Researcher: The feature that catches my eye on this target is a tryptophan on a helix, with a tyrosine close by in sequence and several glutamates just before it. The target is a DUF982 domain-containing protein from *Phyllobacterium zundukense*, and the binder is a nanobody. Here are the two chains, each numbered straight along its sequence.

Target: MRNRPFPYVTIMTERVGRMHNVSSVEEAAEWLVMYWPRKHGEKLEAARRACLDCLEGTVTCTAARDAFIDAAKEADIYIRQQKV
Starting binder: QVQLQESGGGLVQAGGSLRLSCAASAADISLYSMGWYRQAPGKERAAAAAANRGGKTRAADSVKGRFTISRDNAKNTVYLQMNSLKPEDTAVYYCAALDLLLGLTLYWGQGTQVTVSS

Predicted structure:
């Protein structure tokens, strides 16, 4: 199993005031594909690629997490990240 | 390539329950993140619930507390238990499998109609 944990990133969900902590590369990929509020975005595509590359072992989980944060900001659902 | 077949849809009165099943073949669902999507008339298909490979589940805010996804890897089957159904839940329900290693590809079943009457 290639689930790669990382310090959480908090994003908004569907309803105002609802949020979720994403804390692994597999979970981030699930959100980017299954639950994302926008169909398109440059950072969205970059984050999907980074997550895939991390699961394949060619990119660090930090790089995938950073790309996910950028995608969340692009989609206007980023709230905060866990301090490291 | 995983193939998915839904069953269990039908007509139910508001407040009622239904259990959907999704039988998978040609691949082992233990390798996939599994989900249920729904598409109401005139709307885009949207995720209702998902279960990752480790068994953690999530339901969309609109169905949280009412819908429960489960997976039985031994039977290669995913279920959606739908309780306290509302007319707003009327939709075609699709089983989906996310292949995390093949380009993050979603594979879809054919869909099963759920109609909730008032």

What does the nanobody put against that tryptophan, Trp31?

Modeller: Arg58, in CDR2, lies against target Trp31 and Tyr35. Nearby, binder Arg53 pairs with target Glu26, while the CDR3 leucines cover a greasy strip that includes Ala29, Val33 and Leu52. All of this is computed: nothing has been measured at the bench, and both the structures and the verdicts come from a prediction model's own rating of the interface.

Researcher: Round one is D28S/G54D. Asp28 is in CDR1 and Gly54 in CDR2, and neither has a steady contact with the target. I need a binder at least as good as the parent, here the starting design. Does this variant clear that bar?

Modeller: Yes, it is predicted to match it, no more. Ser28 and Asp54 still touch nothing steadily, which probably explains the small effect. Binder Glu44 does gain packing on target Lys39. The parent stays as it is.

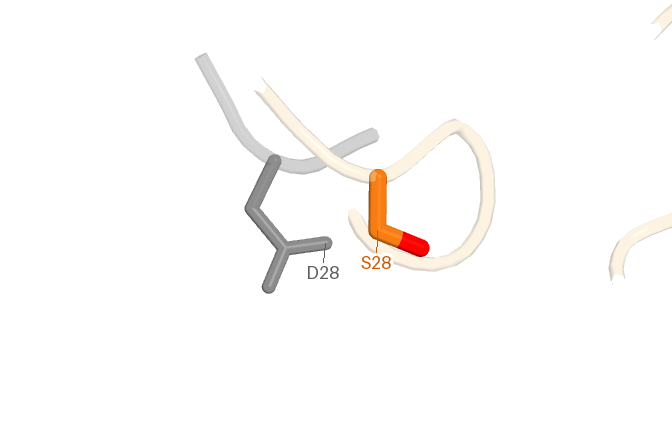
D28S in close-up, with the old side chain gray and the new one orange; no target residue, which would be blue, is close enough to be drawn. Throughout, dashed lines are the polar contacts of just the one model drawn; the text counts only contacts that most of the models share.

Researcher: Next is D28S/R58Y. The first mutation returns, and the second replaces the arginine that packs on target Trp31 and Tyr35. Is this a stronger binder than the parent, or a weaker one?

Modeller: A stronger binder, by prediction. Tyr58 packs on the same two residues, and Glu44 again packs on Lys39. The likely reason is that an aromatic ring suits an aromatic pair better than a charged chain does. Both mutations carry forward into the new parent.

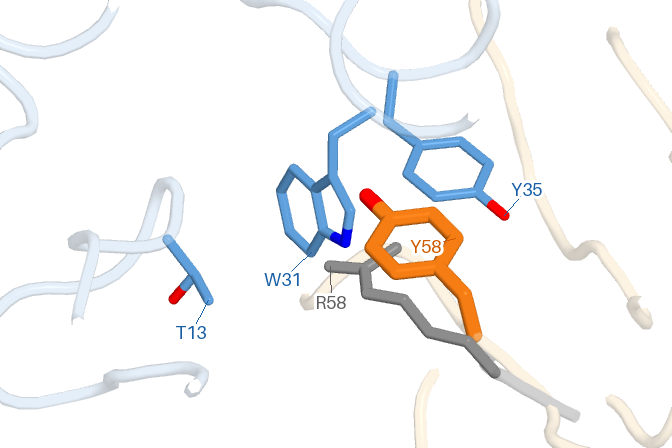
R58Y in close-up, with target Thr13, Trp31 and Tyr35.

Researcher: Now R53G/L104F. Arg53, in CDR2, forms a salt bridge with target Glu26. Leu104, in CDR3, packs on Ala29, Val33, Arg48 and Leu52. What is the expected binding outcome?

Modeller: Probably much diminished binding. Gly53 has no side chain to answer Glu26, so the salt bridge goes. Phe104 keeps all its old neighbors and adds Cys51 and Leu55, yet that wider contact doesn't rescue the design. Losing the charge pair may be part of the cost, but the two mutations aren't separated. The parent is unchanged.

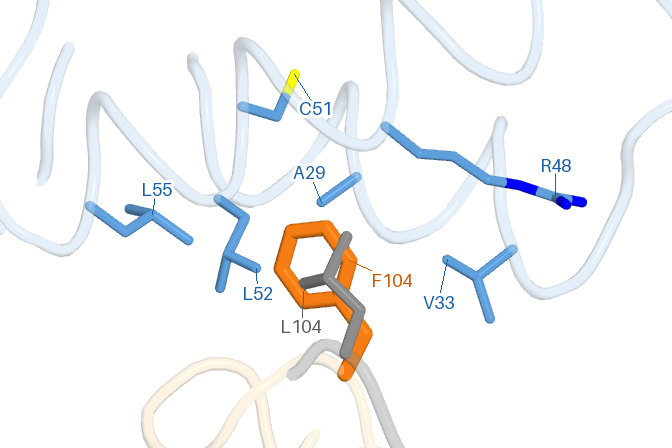
L104F in close-up, with target Ala29, Val33, Arg48, Cys51, Leu52 and Leu55.

Researcher: Then G35M/L104F. Gly35, in CDR1, only grazes target Met34, and Leu104 has the greasy contacts we just described. Up, down, or flat?

Modeller: Down, and by a large predicted margin. The model can't place this variant with confidence, so there are no new contacts to interpret. Both side chains grow, and extra bulk may be hard to fit, though which one matters more is open. The parent stays.

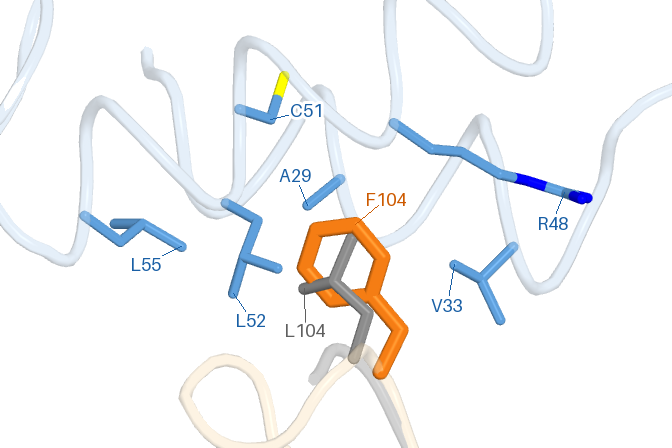
L104F, here tried with G35M, in close-up with target Ala29, Val33, Arg48, Cys51, Leu52 and Leu55.

Researcher: What about S33L/L104I? Ser33, in CDR1, hydrogen-bonds to target Glu30 and packs on it. Leu104 is still the parent's residue. Your verdict: a help, a hindrance, or neither?

Modeller: A serious hindrance, the predictions say. Again no reliable placement emerges. Leucine's side chain can't hydrogen-bond to Glu30, which plausibly hurts, but the change at 104 came along with it. We keep the parent.

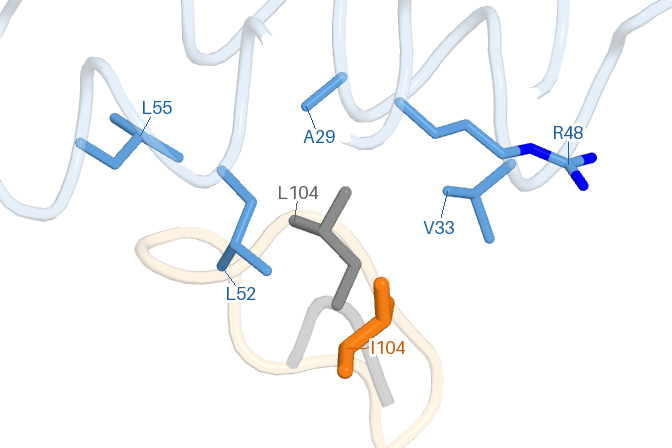
L104I in close-up, with target Ala29, Val33, Arg48, Leu52 and Leu55.

Researcher: Consider L31T/S33T, both in CDR1. Leu31 has no steady target contact, and Ser33 has its hydrogen bond and packing on Glu30. What would you expect against the target?

Modeller: Expect stronger binding, probably. Thr33 keeps the hydrogen bond to Glu30 and also packs on target Met34, while Thr31 touches nothing steadily. Binder Asp61 loses a hydrogen bond to Thr13. Threonine's extra methyl group is a likely source of the Met34 contact. Both threonines join the parent.

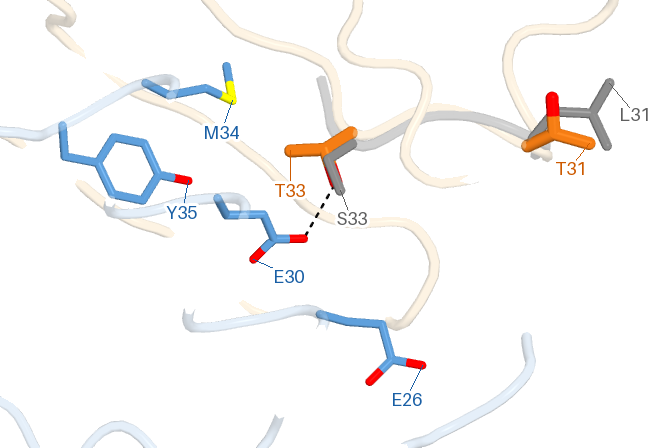
S33T and L31T in close-up, with target Glu26, Glu30, Met34 and Tyr35.

Researcher: With those in place, take K56R/L102S. Lys56, in CDR2, forms a salt bridge with target Glu27. Leu102, in CDR3, has no steady contact. Does the variant at least equal the parent?

Modeller: Yes, and it is predicted to surpass it. Arg56 packs on Glu27, though the salt bridge is no longer seen, and Ser102 still touches nothing. Elsewhere, Asp61 gains packing on target Arg15 and a hydrogen bond to its backbone, and Leu106 reaches Met34; Lys64 stops packing on Arg18. Those gains may explain the result, but neither mutation can be credited alone. Both carry forward.

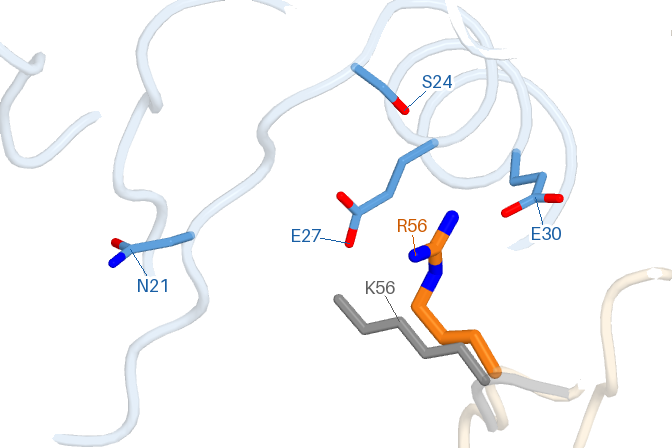
K56R in close-up, with target Asn21, Ser24, Glu27 and Glu30.

Researcher: Now R56K/L98V. The first mutation restores lysine where Arg56 packs on Glu27. The second trims Leu98, in CDR3, which packs on target Glu30, Val33 and Met34. Stronger than the parent, or weaker?

Modeller: A weaker one, by a plain predicted margin. Lys56 regains the salt bridge with Glu27, but Val98 keeps only Met34. Thr33 loses its hydrogen bond to Glu30, while Leu100 gains packing on Ala29. Valine is shorter than leucine, which fits the lost reach. The parent stands.

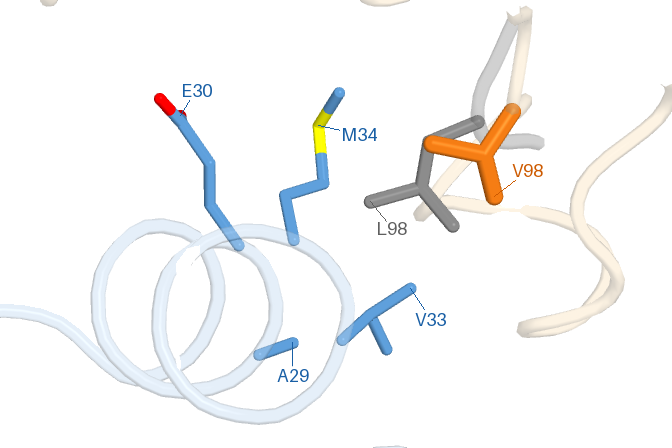
L98V in close-up, with target Ala29, Glu30, Val33 and Met34.

Researcher: Next, G35Q/L100S. Gly35 just brushes Met34, and Leu100, in CDR3, packs on target Glu26 and Glu30. What outcome do you expect?

Modeller: Probably far weaker binding. The model finds no placement it trusts, so the new contacts can't be read. Serine is smaller and less greasy than leucine, which may remove useful packing, but the glutamine at 35 could be equally to blame. No change to the parent.

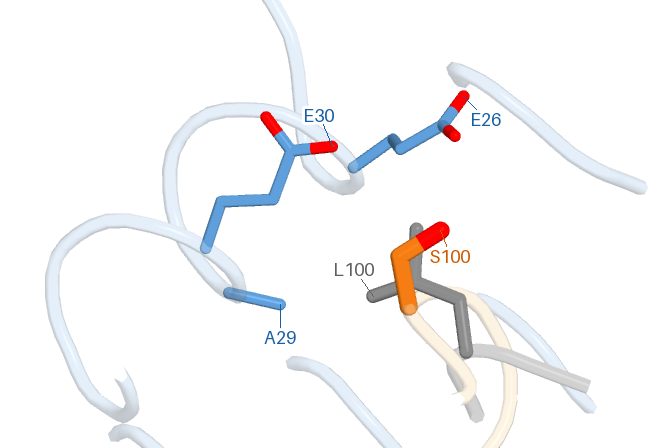
L100S in close-up, with the variant laid onto the earlier design's pose, near target Glu26, Ala29 and Glu30.

Researcher: Then T33S/L101R. Thr33 hydrogen-bonds to Glu30 and packs on it and Met34. Leu101, in CDR3, packs on target Arg2. Up, down, or flat?

Modeller: Down, with a large predicted loss. Ser33 keeps Glu30 but gives up Met34. Arg101 leaves Arg2 and merely skims Met1, perhaps because two positive charges repel. Arg53's salt bridge with Glu26 and Arg56's packing on Glu27 also vanish. The parent remains.

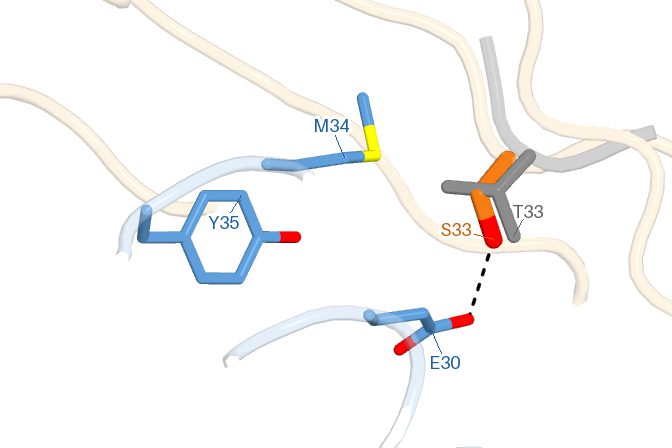
T33S, here tried with L101R, in close-up with target Glu30, Met34 and Tyr35.

Researcher: How about R53W/Y58L, both in CDR2? Arg53 pairs with Glu26, and Tyr58 packs on Trp31 and Tyr35. A help, a hindrance, or neither?

Modeller: A large hindrance, as modelled. Trp53 packs on target Met1 instead of pairing with Glu26. Leu58 still packs on Trp31 and Tyr35, but without an aromatic ring. Glu44 loses its packing on Lys39, and Arg56 its packing on Glu27. Losing the charge pair is a reasonable suspect, not a proven one. The parent holds.

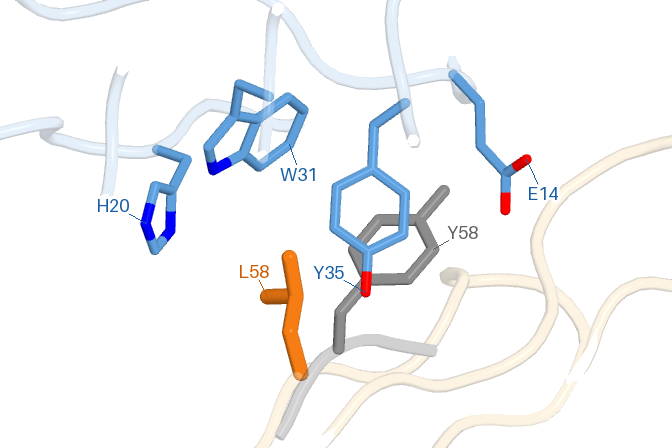
Y58L in close-up, with target Glu14, His20, Trp31 and Tyr35.

Researcher: Now R53S/L98P. The arginine again pairs with Glu26, and Leu98 packs on Glu30, Val33 and Met34. What would you expect?

Modeller: Expect much weaker binding, likely. There is no dependable placement to inspect. Serine carries no charge for Glu26, and proline restricts the loop's backbone; either could contribute. We stay with the parent.

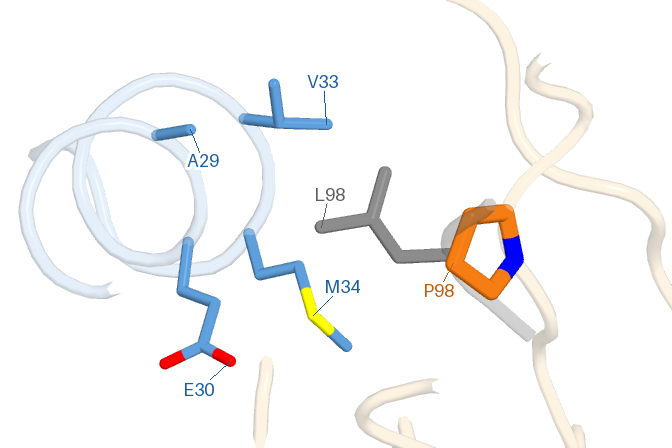
L98P in close-up, with the variant laid onto the earlier design's pose, near target Ala29, Glu30, Val33 and Met34.

Researcher: Then A50R/R53L. Ala50, in CDR2, packs on target Tyr35, and Arg53 has its salt bridge. Does this one reach the parent's level?

Modeller: No, it is predicted to fall far short. Arg50 packs on Trp31 and Met34 rather than Tyr35, and Leu53 packs on Met1. Arg56 loses Glu27, and Asp61 loses its hydrogen bond to the backbone of Arg15. An uncharged leucine can't replace the pairing with Glu26, which probably matters. The parent is kept.

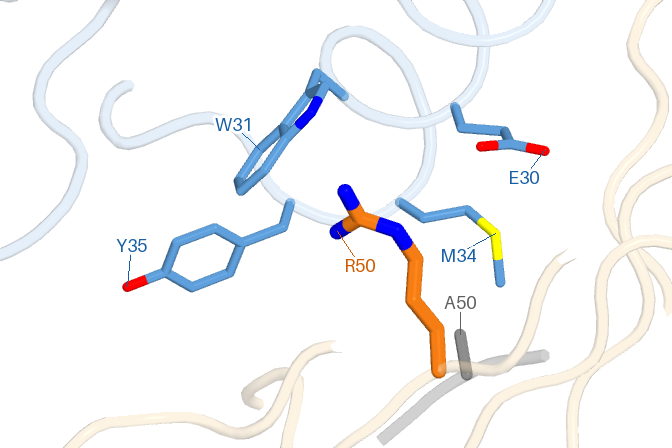
A50R in close-up, with target Glu30, Trp31, Met34 and Tyr35.

Researcher: Consider S28D/T33S. Ser28 has no steady contact, and Thr33 holds Glu30 and Met34. Stronger or weaker than the parent?

Modeller: A much weaker one, by prediction. Asp28 still touches nothing, and Ser33 drops Met34. Farther off, Ala47 loses Tyr35, Arg53 loses Glu26, and Leu104 loses Val33. The missing methyl group may explain the Met34 loss, but these contacts don't show why the more distant ones go. The parent is unchanged.

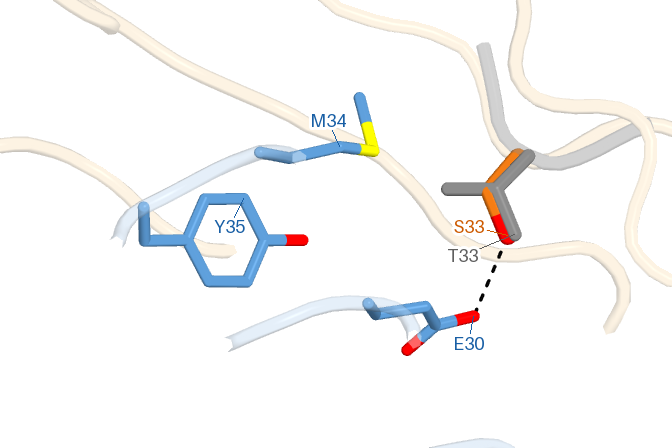
T33S, here tried with S28D, in close-up with target Glu30, Met34 and Tyr35.

Researcher: Next, N52H/L101E. Asn52, in CDR2, makes only slight contact with target Glu30, and Leu101 packs on Arg2. What is the expected outcome?

Modeller: Probably unchanged binding. His52 hydrogen-bonds to Glu26 and packs on Glu30, while Glu101 has no steady contact. Leu100 stops packing on Glu26, and Leu104 on Val33. Gains and losses may roughly cancel. With no predicted advantage, the variant isn't carried forward.

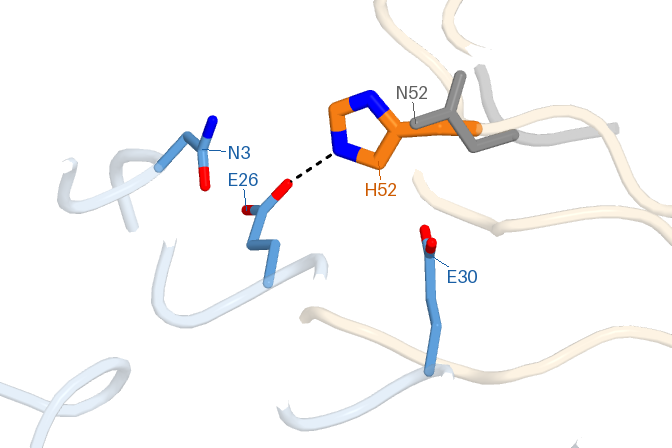
N52H in close-up, with target Asn3, Glu26 and Glu30.

Researcher: Then T33S/Y58R, which restores two starting residues. Thr33 touches Glu30 and Met34; Tyr58 packs on Trp31 and Tyr35. Up, down, or flat?

Modeller: Down, and steeply, in the predictions. Ser33 loses Met34. Arg58 still packs on both aromatics, but the whole pose shifts, and contacts from Arg53 to Glu26, Arg56 to Glu27 and Leu100 to Glu26 disappear. Losing the aromatic ring at 58 may contribute. The parent stays.

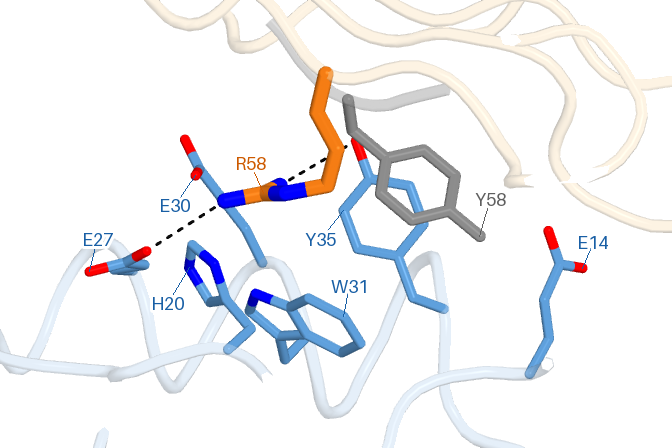
Y58R in close-up, with target Glu14, His20, Glu27, Glu30, Trp31 and Tyr35.

Researcher: What of R56H/G103V? Arg56 packs on Glu27, and Gly103, in CDR3, lightly meets target Leu52. A help, a hindrance, or neither?

Modeller: A major hindrance, the model suggests. Neither His56 nor Val103 makes a steady contact, and Asp61 stops packing on Glu14. Histidine is shorter than arginine, which may be why Glu27 is lost. The parent remains in place.

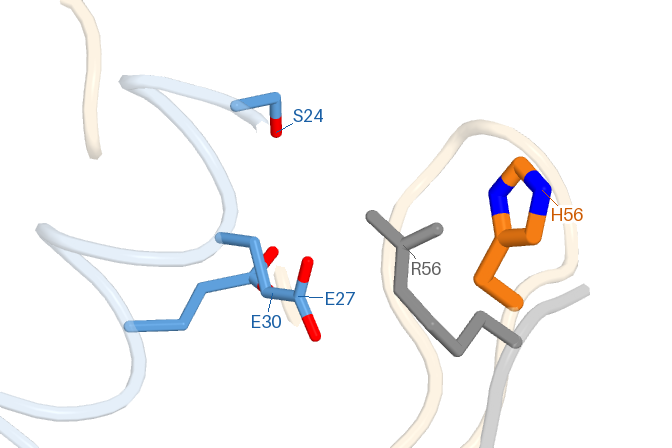
R56H in close-up, with target Ser24, Glu27 and Glu30.

Researcher: Now T33S/S102R. Thr33 has its usual contacts with Glu30 and Met34, and Ser102 has none that are steady. What would you expect?

Modeller: Expect far weaker binding, likely. Ser33 drops Met34, and Arg102 finds no steady partner. Lys64 gains packing on Arg18, but Ala47 loses Tyr35, Arg53 loses Glu26, and Arg56 loses Glu27. The smaller serine fits the Met34 loss; the contacts leave the wider losses unexplained. We retain the parent.

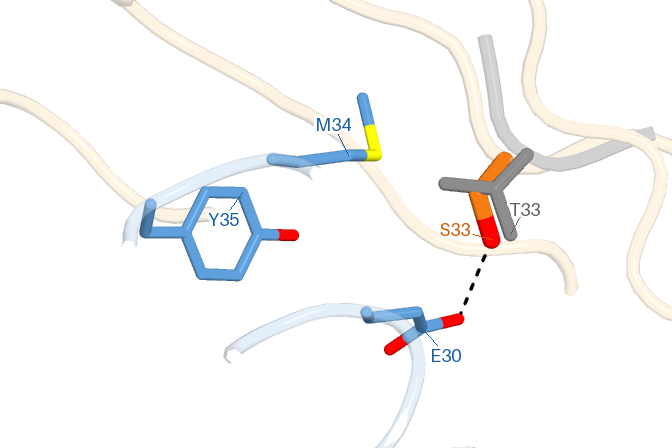
T33S, here tried with S102R, in close-up with target Glu30, Met34 and Tyr35.

Researcher: And R56Y/L100S? Arg56 packs on Glu27, and Leu100 on Glu26 and Glu30. Does it clear the parent's bar?

Modeller: No, it is predicted to fall well below it. The placement is too uncertain to read contacts from. Tyr56 gives up a positive charge beside Glu27, and Ser100 gives up greasy bulk, so either may hurt. The parent stays.

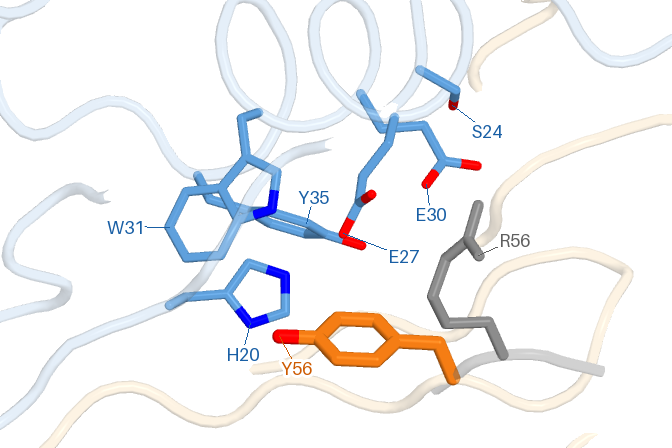
R56Y in close-up, with target His20, Ser24, Glu27, Glu30, Trp31 and Tyr35.

Researcher: So which design is the overall best?

Modeller: The one that emerges from K56R/L102S. Relative to the start it carries D28S, L31T, S33T, K56R, R58Y and L102S, and its predicted binding is far better.

Final binder: QVQLQESGGGLVQAGGSLRLSCAASAASISTYTMGWYRQAPGKERAAAAAANRGGRTYAADSVKGRFTISRDNAKNTVYLQMNSLKPEDTAVYYCAALDLLSGLTLYWGQGTQVTVSS

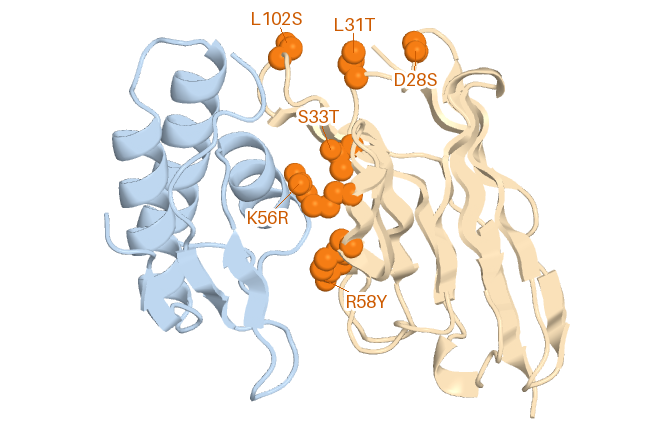
The whole final complex, with the target pale blue, the binder pale orange, and the side chains that differ from the start shown as orange spheres.

Researcher: What does this target want from a binder?

Modeller: The predictions favor a positive charge facing the glutamates. Arg53 pairs with Glu26, and glycine, tryptophan, serine and leucine there all accompany large losses, though always beside a second mutation. At 56, arginine looks best: lysine, histidine and tyrosine each appear in weaker variants, again never alone.

Against Trp31 and Tyr35, they favor an aromatic residue, Tyr58. Arginine and leucine can still touch that pair, but the designs carrying them score worse. At 33, a small side chain that can hydrogen-bond to Glu30 fits, and threonine adds Met34. Every return to serine comes with a large predicted drop, although each has a partner mutation.

In CDR3, keep leucine at 98, 100 and 104 for the greasy strip and the glutamates' flanks. Shorter, polar or differently shaped replacements all sit in weaker variants, and phenylalanine at 104 fails to help despite touching more. Be wary of bulk at 35 and 50, and of a positive charge at 101, near Arg2. Positions 28 and 54 look more forgiving, since changing them together leaves the starting design's predicted binding about the same.